# Antibody Fv variants against an oomycete 10 kDa chaperonin

Target, the 10 kDa chaperonin from Oomycota: MSSLRKLVPFGNRVLVKRFEAVAKTASGIYLPDAESKQQNEGEVVAVGPGARAPDGTLIPAQSAVGDKVLLPEYGGSSVKLGDKELFLFRDEDILGKLE

Starting Fv: VH: QVQLPESGPRLVKPSETLSLTCSVSGESISSSDSIWTWIRQHPGKGLEWIGNIFYSGRAHYSPSLKTRLTISIDTSKNQFYLRLNSATAADTAVYYCARGYNLAALEPRPGDLEVVWGQGTTVTVSS VL: DIVMTQSPLSLPVTPGEPASISCRSSQSLLDSDGDNYLDWYLQKPGQSPQLLIYLASNRASGVPDRFSGSGSGTYFTLKISRVEAEDVGVYYCMQNLERTRTFGQGTKVEIK

Predicted complex (target, then binder):
């Protein structure tokens, strides 16, 4: 049986699929400036095993697979998985979970 | 070989809770790239996605059912569950569980993907 | 929710001939990652659905090469190059782009 290729984060890292940026006005007119500020959200697709505390206790990430999260405007390491662009964040750099 | 038999009561009275279990065999339910899914098919009609759950316990629900629906998982028993409160005749259907994949997190190759469905269980909501 | 519309809803076929089913979505299924999140399923009589095609054009495990998928954005096609008697059943497209997955209404393929 062939195995599917995937990325497994180490430590307290969290792999996120960012939601697509749409660079247009509320009226639907596309802006020439490609920078967009509305897409600082994503879905968690993989989570590392956690970080070690000084006493050796494993501290799991606060994020879990399937969570919708709010991301900082910049940051995260871009990672390619085939044609897919994913982003690797440290758990503490994720701004919050959206319910 | 992966199998996903559904089990639970086949007759549910109106206003009661419809409860089903999917027992996963041949694979650990703790797979991080699997999405454990419930789908139903009303008599003579097409397929309707109900919701899914990740091994983490995070669930996603169909908006039309969200207020009545709970999906949960027990990784120690290798099972996941469907609870649909306040059942009505409109909930009469064949219910399937399935192993889906988070395709956004995977690099699929032709022929590599195997989605497995249970055999289905008919649930009738009637007095 | 993304509405999926299949055509035709009923498709009588002759074994040995090609067949084609189309699926249209109310929103683009092309994600920023370059993939179209459109899957095809077949439900043979008396059976559970089985995956045929994922991400618009990739055959699932064990699916014969007479099945092919194509399309992008809002319009997709499933083709069977030479229909066999075992290909009868109801074919569904499904979008897997949004959390709320939605299916087309189905295309019943049957022998003339």

The site combined strand and loop residues of the target. The binder's CDR-H3 lay against Leu4, Arg5, Lys6, Val45 and Leu81, while CDR-H2 met Val65 through Asp67. From the light chain, CDR-L1 faced Lys17, Glu20, Asp83 and Lys84, and CDR-L3 reached Glu43.

Binder residues are marked heavy or light and numbered sequentially along each chain; unmarked residues are the target's. All structures and binding effects came from a prediction model, with nothing measured. Each variant was built on and compared with the reference, the best design up to that point.

## Heavy Arg58Ser and light Asp33Asn

Heavy Arg58 packed on Gly66 and formed salt bridges with Asp67 and Glu99; light Asp33 paired with Lys17 and Lys84. The variant was predicted to bind better and became the reference.

The serine hydrogen-bonded to Asp67 and the Gly66 and Asp67 backbone. The asparagine packed on Asp83 and Lys84 and bonded to the Glu85 backbone. Short-range hydrogen bonds may have outweighed the lost salt bridges, though neither swap was tested alone.

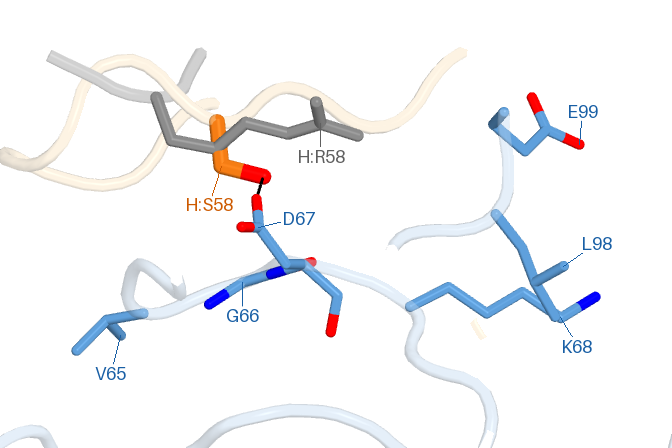
Heavy Arg58Ser near Gly66, Asp67 and Glu99, with the old side chain gray, the new one orange and target residues blue. Each close-up shows one of several predicted models, with close polar atoms joined by dashes; a bond that most other predictions lack is treated as absent in the text.

## Light Asp31Asn

Light Asp31 formed a salt bridge with Lys17 but also sat against the like-charged Glu20. Its neutral counterpart came out behind in the prediction, with no reliable pose. The attraction to Lys17 probably mattered more than any repulsion from Glu20.

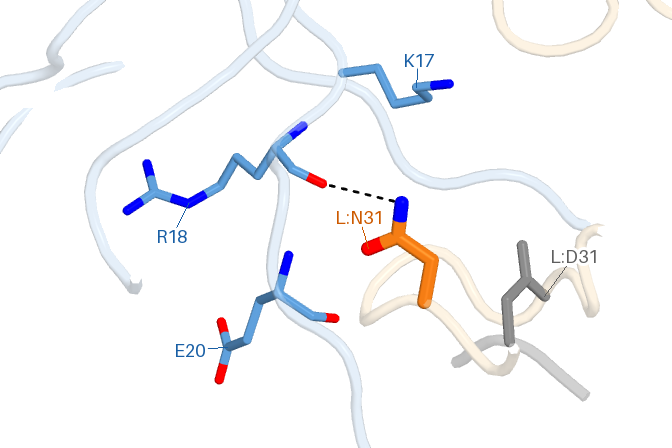
Light Asp31Asn with Lys17, Arg18 and Glu20.

## Heavy Glu107Asp and heavy Asp112Glu

Heavy Glu107 packed on Arg5, their backbones sharing a hydrogen bond, while heavy Asp112 only grazed Ser2 and Ser3. Superior by the score, this pair was carried forward.

Heavy Asp107 kept those contacts and added a salt bridge with Arg5 and packing on Leu81; heavy Glu112 remained peripheral. The shorter acid plausibly met Arg5 more neatly, although the credit could not be divided.

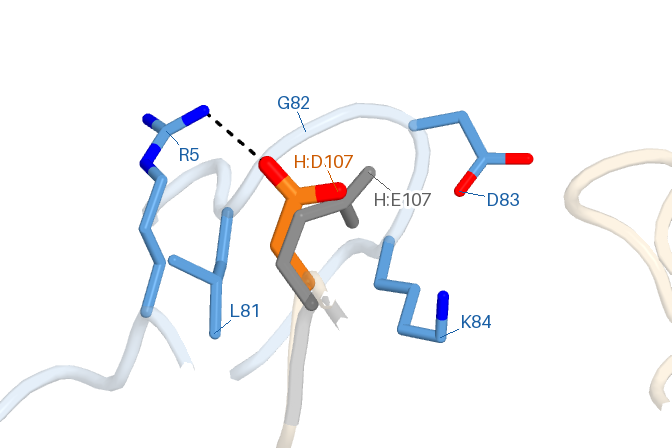
Heavy Glu107Asp among Arg5, Leu81 and Lys84.

## Heavy Tyr55Trp and light Arg99Met

Heavy Tyr55 rested on Val65, and light Arg99 bound Glu43 and the Gly66 backbone. Predicted binding was far worse.

The pose shifted, leaving the tryptophan without a steady contact and the methionine only brushing the target. Methionine cannot form arginine's salt bridge, but the larger ring may also have been responsible.

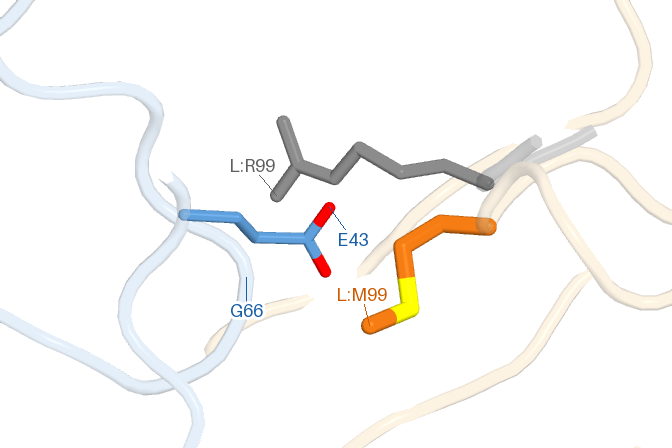
Light Arg99Met near Glu43 and Gly66, with the old binder laid onto the new pose.

## Heavy Asp107Gln

Heavy Asp107 held Arg5 through both backbone and charge, and packed on Leu81. Glutamine was inferior by the score. It merely skimmed its neighbors and lost both bonds to Arg5, suggesting that a longer, neutral side chain could not anchor the loop.

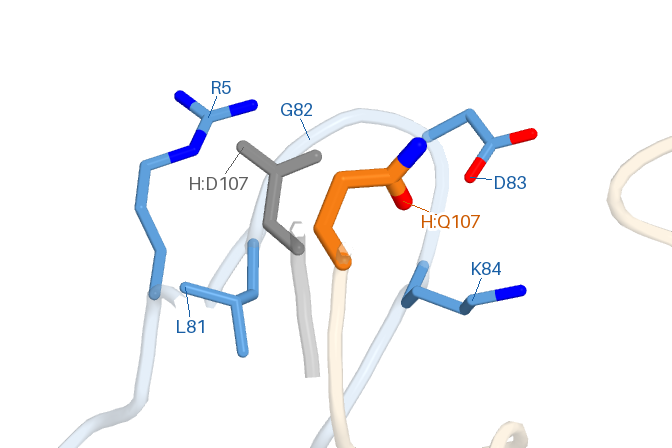
Heavy Asp107Gln beside Arg5 and Leu81 through Lys84.

## Heavy Tyr55Ile and heavy Ala105Glu

Both original residues packed on valines, heavy Tyr55 on Val65 and heavy Ala105 on Val45. The variant fell far behind in the prediction and had no trustworthy pose. A carboxylate against nonpolar Val45 would likely be costly, though losing the aromatic ring could have contributed.

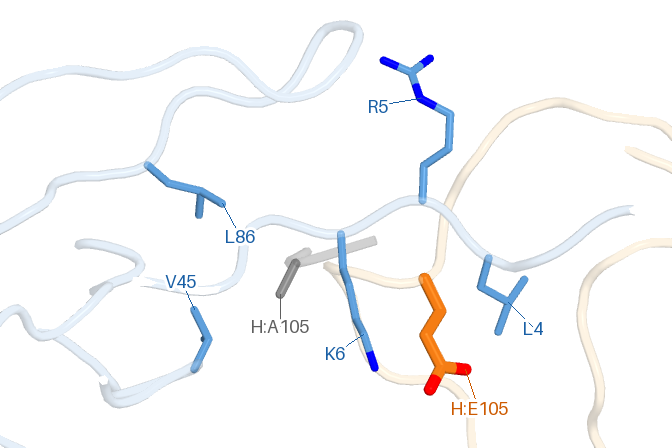
Heavy Ala105Glu near Val45 and Leu86, with the variant laid onto the earlier design's pose.

## Heavy Leu106Tyr and light Asn33Tyr

Heavy Leu106 packed on Leu4 and Lys6, its backbone bonding to Lys84; light Asn33 lay against Asp83 and Lys84. The two tyrosines were predicted to bind much worse.

Heavy Tyr106 preserved the leucine's contacts, but light Tyr33 moved to Glu85, and heavy Asp107 stopped packing on Arg5. The added bulk perhaps displaced the loops.

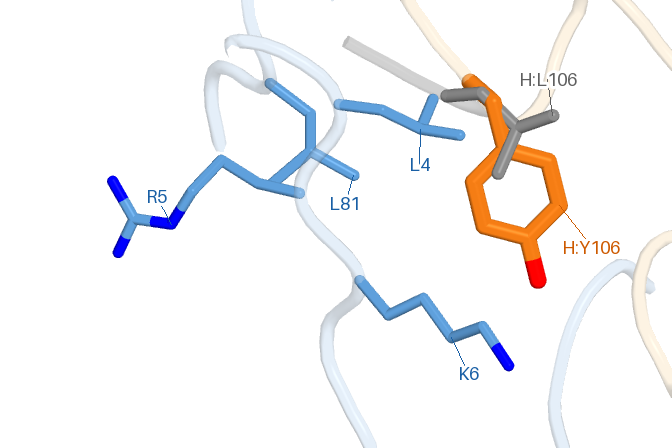
Heavy Leu106Tyr with Leu4, Arg5, Lys6 and Leu81.

## Light Ser28Asp

Light Ser28 had no persistent target contact. The swap left the prediction essentially level and was not kept. The aspartate gained a backbone-to-backbone hydrogen bond with Lys24, apparently of little value outside the main site.

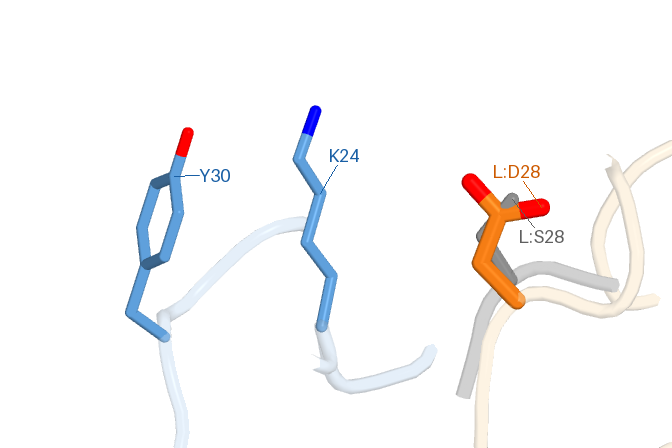
Light Ser28Asp near Lys24 and Tyr30.

## Heavy Arg109Ser and light Asp35Tyr

Heavy Arg109 scarcely reached Ser3, whereas light Asp35 paired with Lys84, close to Asp83. This combination was markedly inferior by the score.

The serine made no lasting contact, and the tyrosine packed on Asp83 and Lys84 without a charge pair. Salt bridges from heavy Asp33 to Lys6 and light Asp31 to Lys17 also vanished. Weaker pairing with the lysines was a likely cause, though not pinned to either swap.

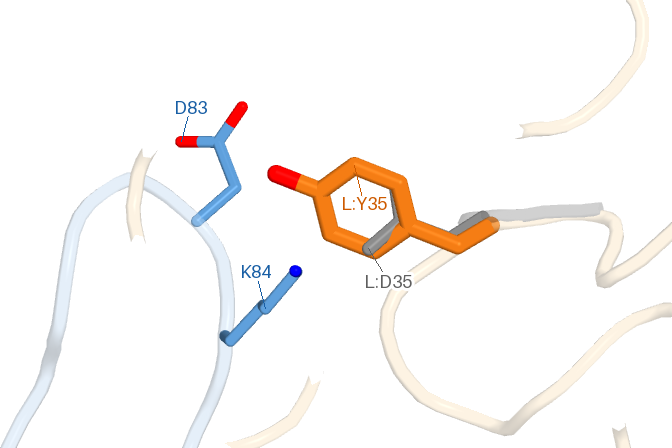
Light Asp35Tyr against Asp83 and Lys84.

## Heavy Ser56Thr and heavy Leu106Met

Heavy Ser56 hydrogen-bonded to the Val65 backbone, and heavy Leu106 touched Leu4, Lys6 and Lys84. The variant came out far behind in the prediction.

Threonine kept the bond and added packing on Ala64 and Val65, but methionine retained only Leu4. Heavy Tyr101 lost Leu4, and light Asp31 lost its bridge to Lys17. The unbranched methionine may have seated CDR-H3 less well, although threonine could not be cleared.

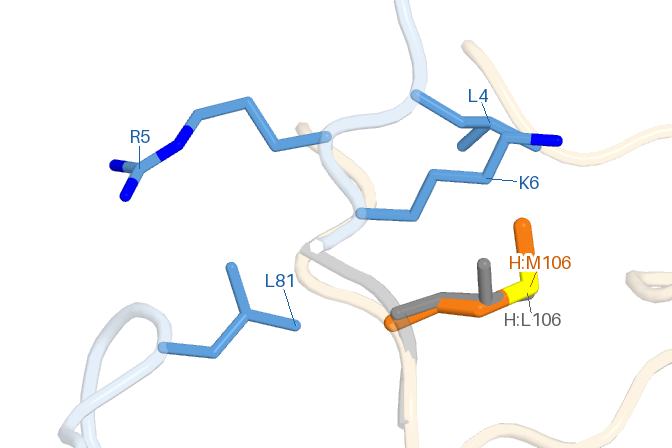
Heavy Leu106Met with Leu4, Arg5, Lys6 and Leu81.

## Heavy Asp107Ala

This swap removed the carboxylate that heavy Asp107 presented to Arg5. Binding was predicted to be worse. Alanine kept the backbone bond and the packing on Arg5 and Leu81, which pointed to the salt bridge as the missing contribution.

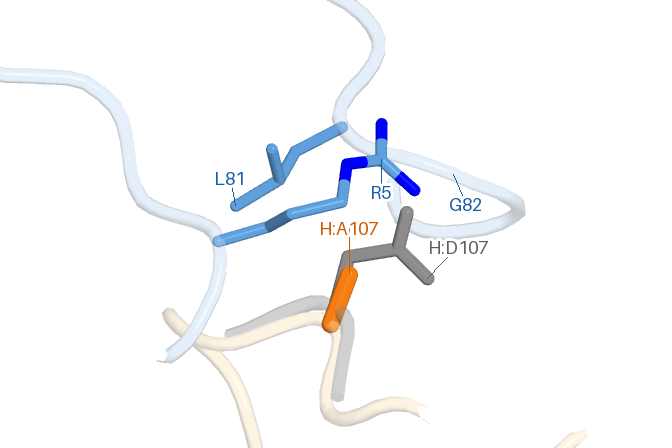
Heavy Asp107Ala with Arg5, Leu81 and Gly82.

## Heavy Ser58Lys and heavy Asp107Glu

Heavy Ser58 hydrogen-bonded to Gly66 and Asp67, and heavy Asp107 paired with Arg5. By the score, the longer side chains were greatly inferior.

Lysine traded the serine's hydrogen bonds for a salt bridge with Asp67. Glutamate paired with Lys84 instead of Arg5 and approached the like-charged Asp83. Close fit seemed to count for more than simply having a charge partner.

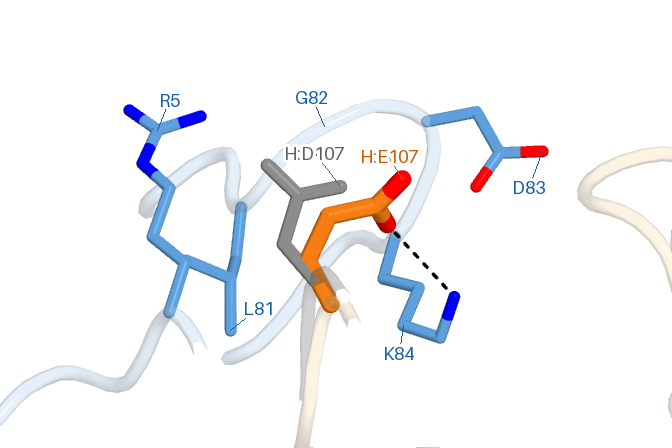
Heavy Asp107Glu among Arg5, Asp83 and Lys84.

## Heavy Leu113Ile

Heavy Leu113 made only glancing contact with Leu4. Its isomer came out ahead in the prediction and became the reference.

Isoleucine packed on Leu4, and heavy Asp107 gained contact with Gly82. Branching nearer the backbone probably placed the side chain better against this hydrophobic spot.

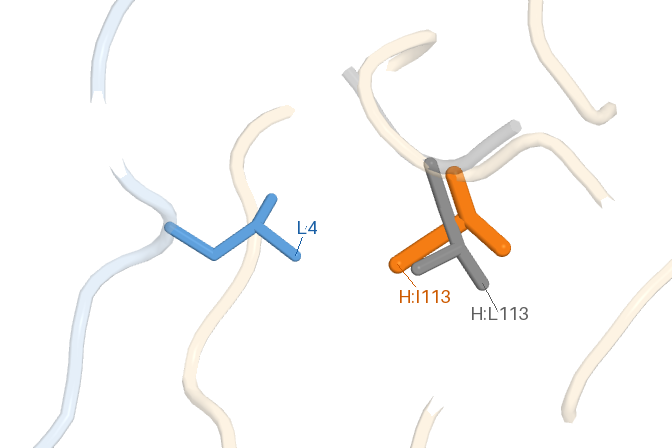
Heavy Leu113Ile beside Leu4.

## Heavy Glu112Ala

In the new reference, heavy Glu112 also packed on Leu4. Trimming it made predicted binding far worse. Alanine touched Ser2 instead, and heavy Ile113 lost Leu4 too, so the long side chain may have supported the packing of both positions.

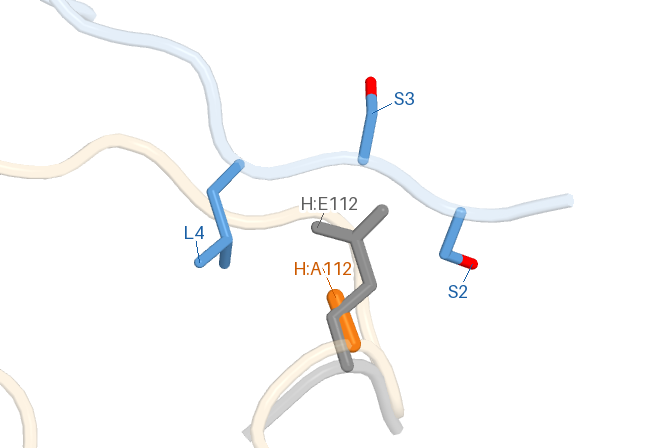
Heavy Glu112Ala with Ser2, Ser3 and Leu4.

## Heavy Asp33Gly and heavy Asp107Tyr

Heavy Asp33 formed a salt bridge with Lys6, and heavy Asp107 with Arg5. The variant was strongly inferior by the score, and no dependable pose emerged. Removing the partners of both adjacent basic residues probably unmoored this end of the interface.

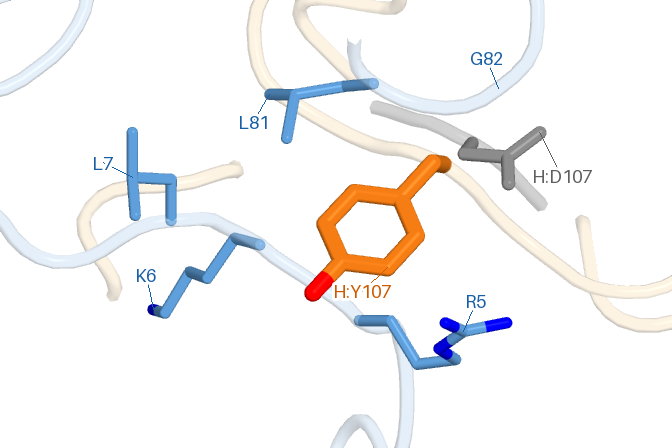
Heavy Asp107Tyr near Arg5, Lys6 and Leu81.

## Heavy Leu106Phe and light Asn33Thr

Heavy Leu106 contacted Leu4, Lys6 and Lys84, while light Asn33 packed on Lys84 and bonded to the Glu85 backbone. The prediction put this pair far behind.

Phenylalanine still packed on Leu4 and Lys6, but the backbone bond to Lys84 passed to heavy Leu103, and heavy Ile113 lost Leu4. Threonine packed on Asp83 and Lys84 without bonding to Glu85. Either disturbance could have explained the drop.

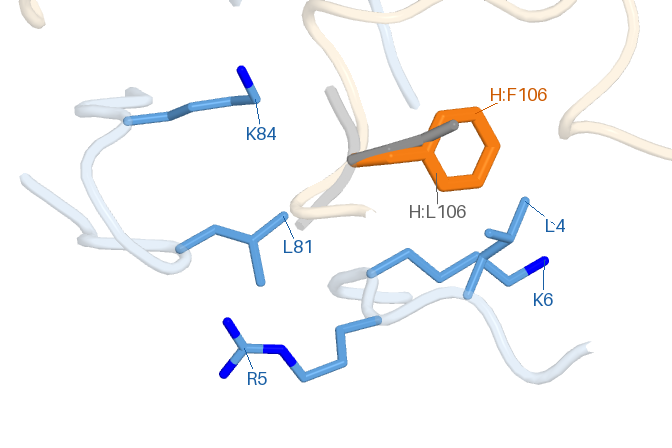
Heavy Leu106Phe with Leu4, Lys6 and Lys84.

## Heavy Tyr101His

Heavy Tyr101 packed on Leu4. Histidine was predicted to bind about equally well, and the reference stood. It made the same contact, suggesting that a smaller ring sufficed.

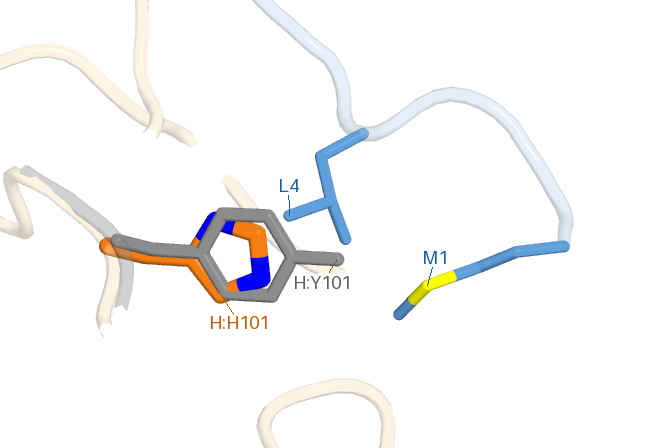
Heavy Tyr101His near Met1 and Leu4.

## The resulting design

The best design carried heavy Arg58Ser, Glu107Asp, Asp112Glu and Leu113Ile, plus light Asp33Asn. It was predicted to bind far better than the start, with moderate confidence in the modelled interface.

Final Fv: VH: QVQLPESGPRLVKPSETLSLTCSVSGESISSSDSIWTWIRQHPGKGLEWIGNIFYSGSAHYSPSLKTRLTISIDTSKNQFYLRLNSATAADTAVYYCARGYNLAALDPRPGEIEVVWGQGTTVTVSS VL: DIVMTQSPLSLPVTPGEPASISCRSSQSLLDSNGDNYLDWYLQKPGQSPQLLIYLASNRASGVPDRFSGSGSGTYFTLKISRVEAEDVGVYYCMQNLERTRTFGQGTKVEIK

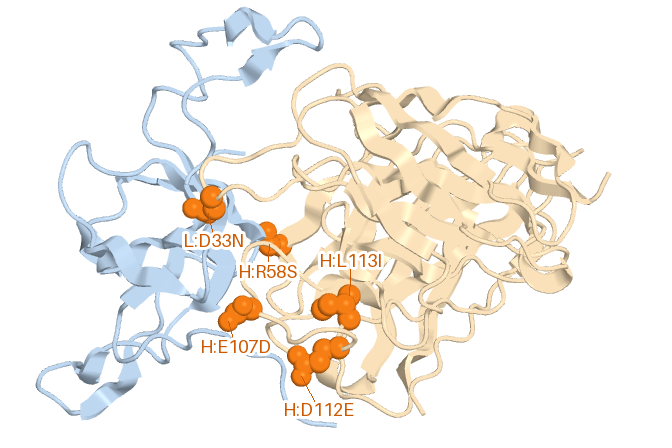
The final complex, with the target pale blue, the binder pale orange and side chains that differ from the start as orange spheres.

## What the predictions favored

The target's Leu4 favored close packing from isoleucine at heavy 113, a long side chain such as glutamate at heavy 112, and either tested ring at heavy 101. Arg5 favored aspartate at heavy 107, and Lys17 aspartate at light 31. Neutral replacements for those acids lowered predicted binding.

Other preferences rested on paired swaps and were less certain. The best design used aspartates at heavy 33 and light 35 for Lys6 and Lys84, and arginine at light 99 for Glu43. Serines at heavy 56 and 58 and asparagine at light 33 hydrogen-bonded to the target backbone. Tyrosine at heavy 55, alanine at heavy 105 and leucine at heavy 106 covered Val65, Val45 and Leu4, respectively.

The predictions argued against removing those charge pairs, lengthening heavy 58 or 107, placing an acid against Val45, and putting aromatic bulk at heavy 106 or light 33 and 35.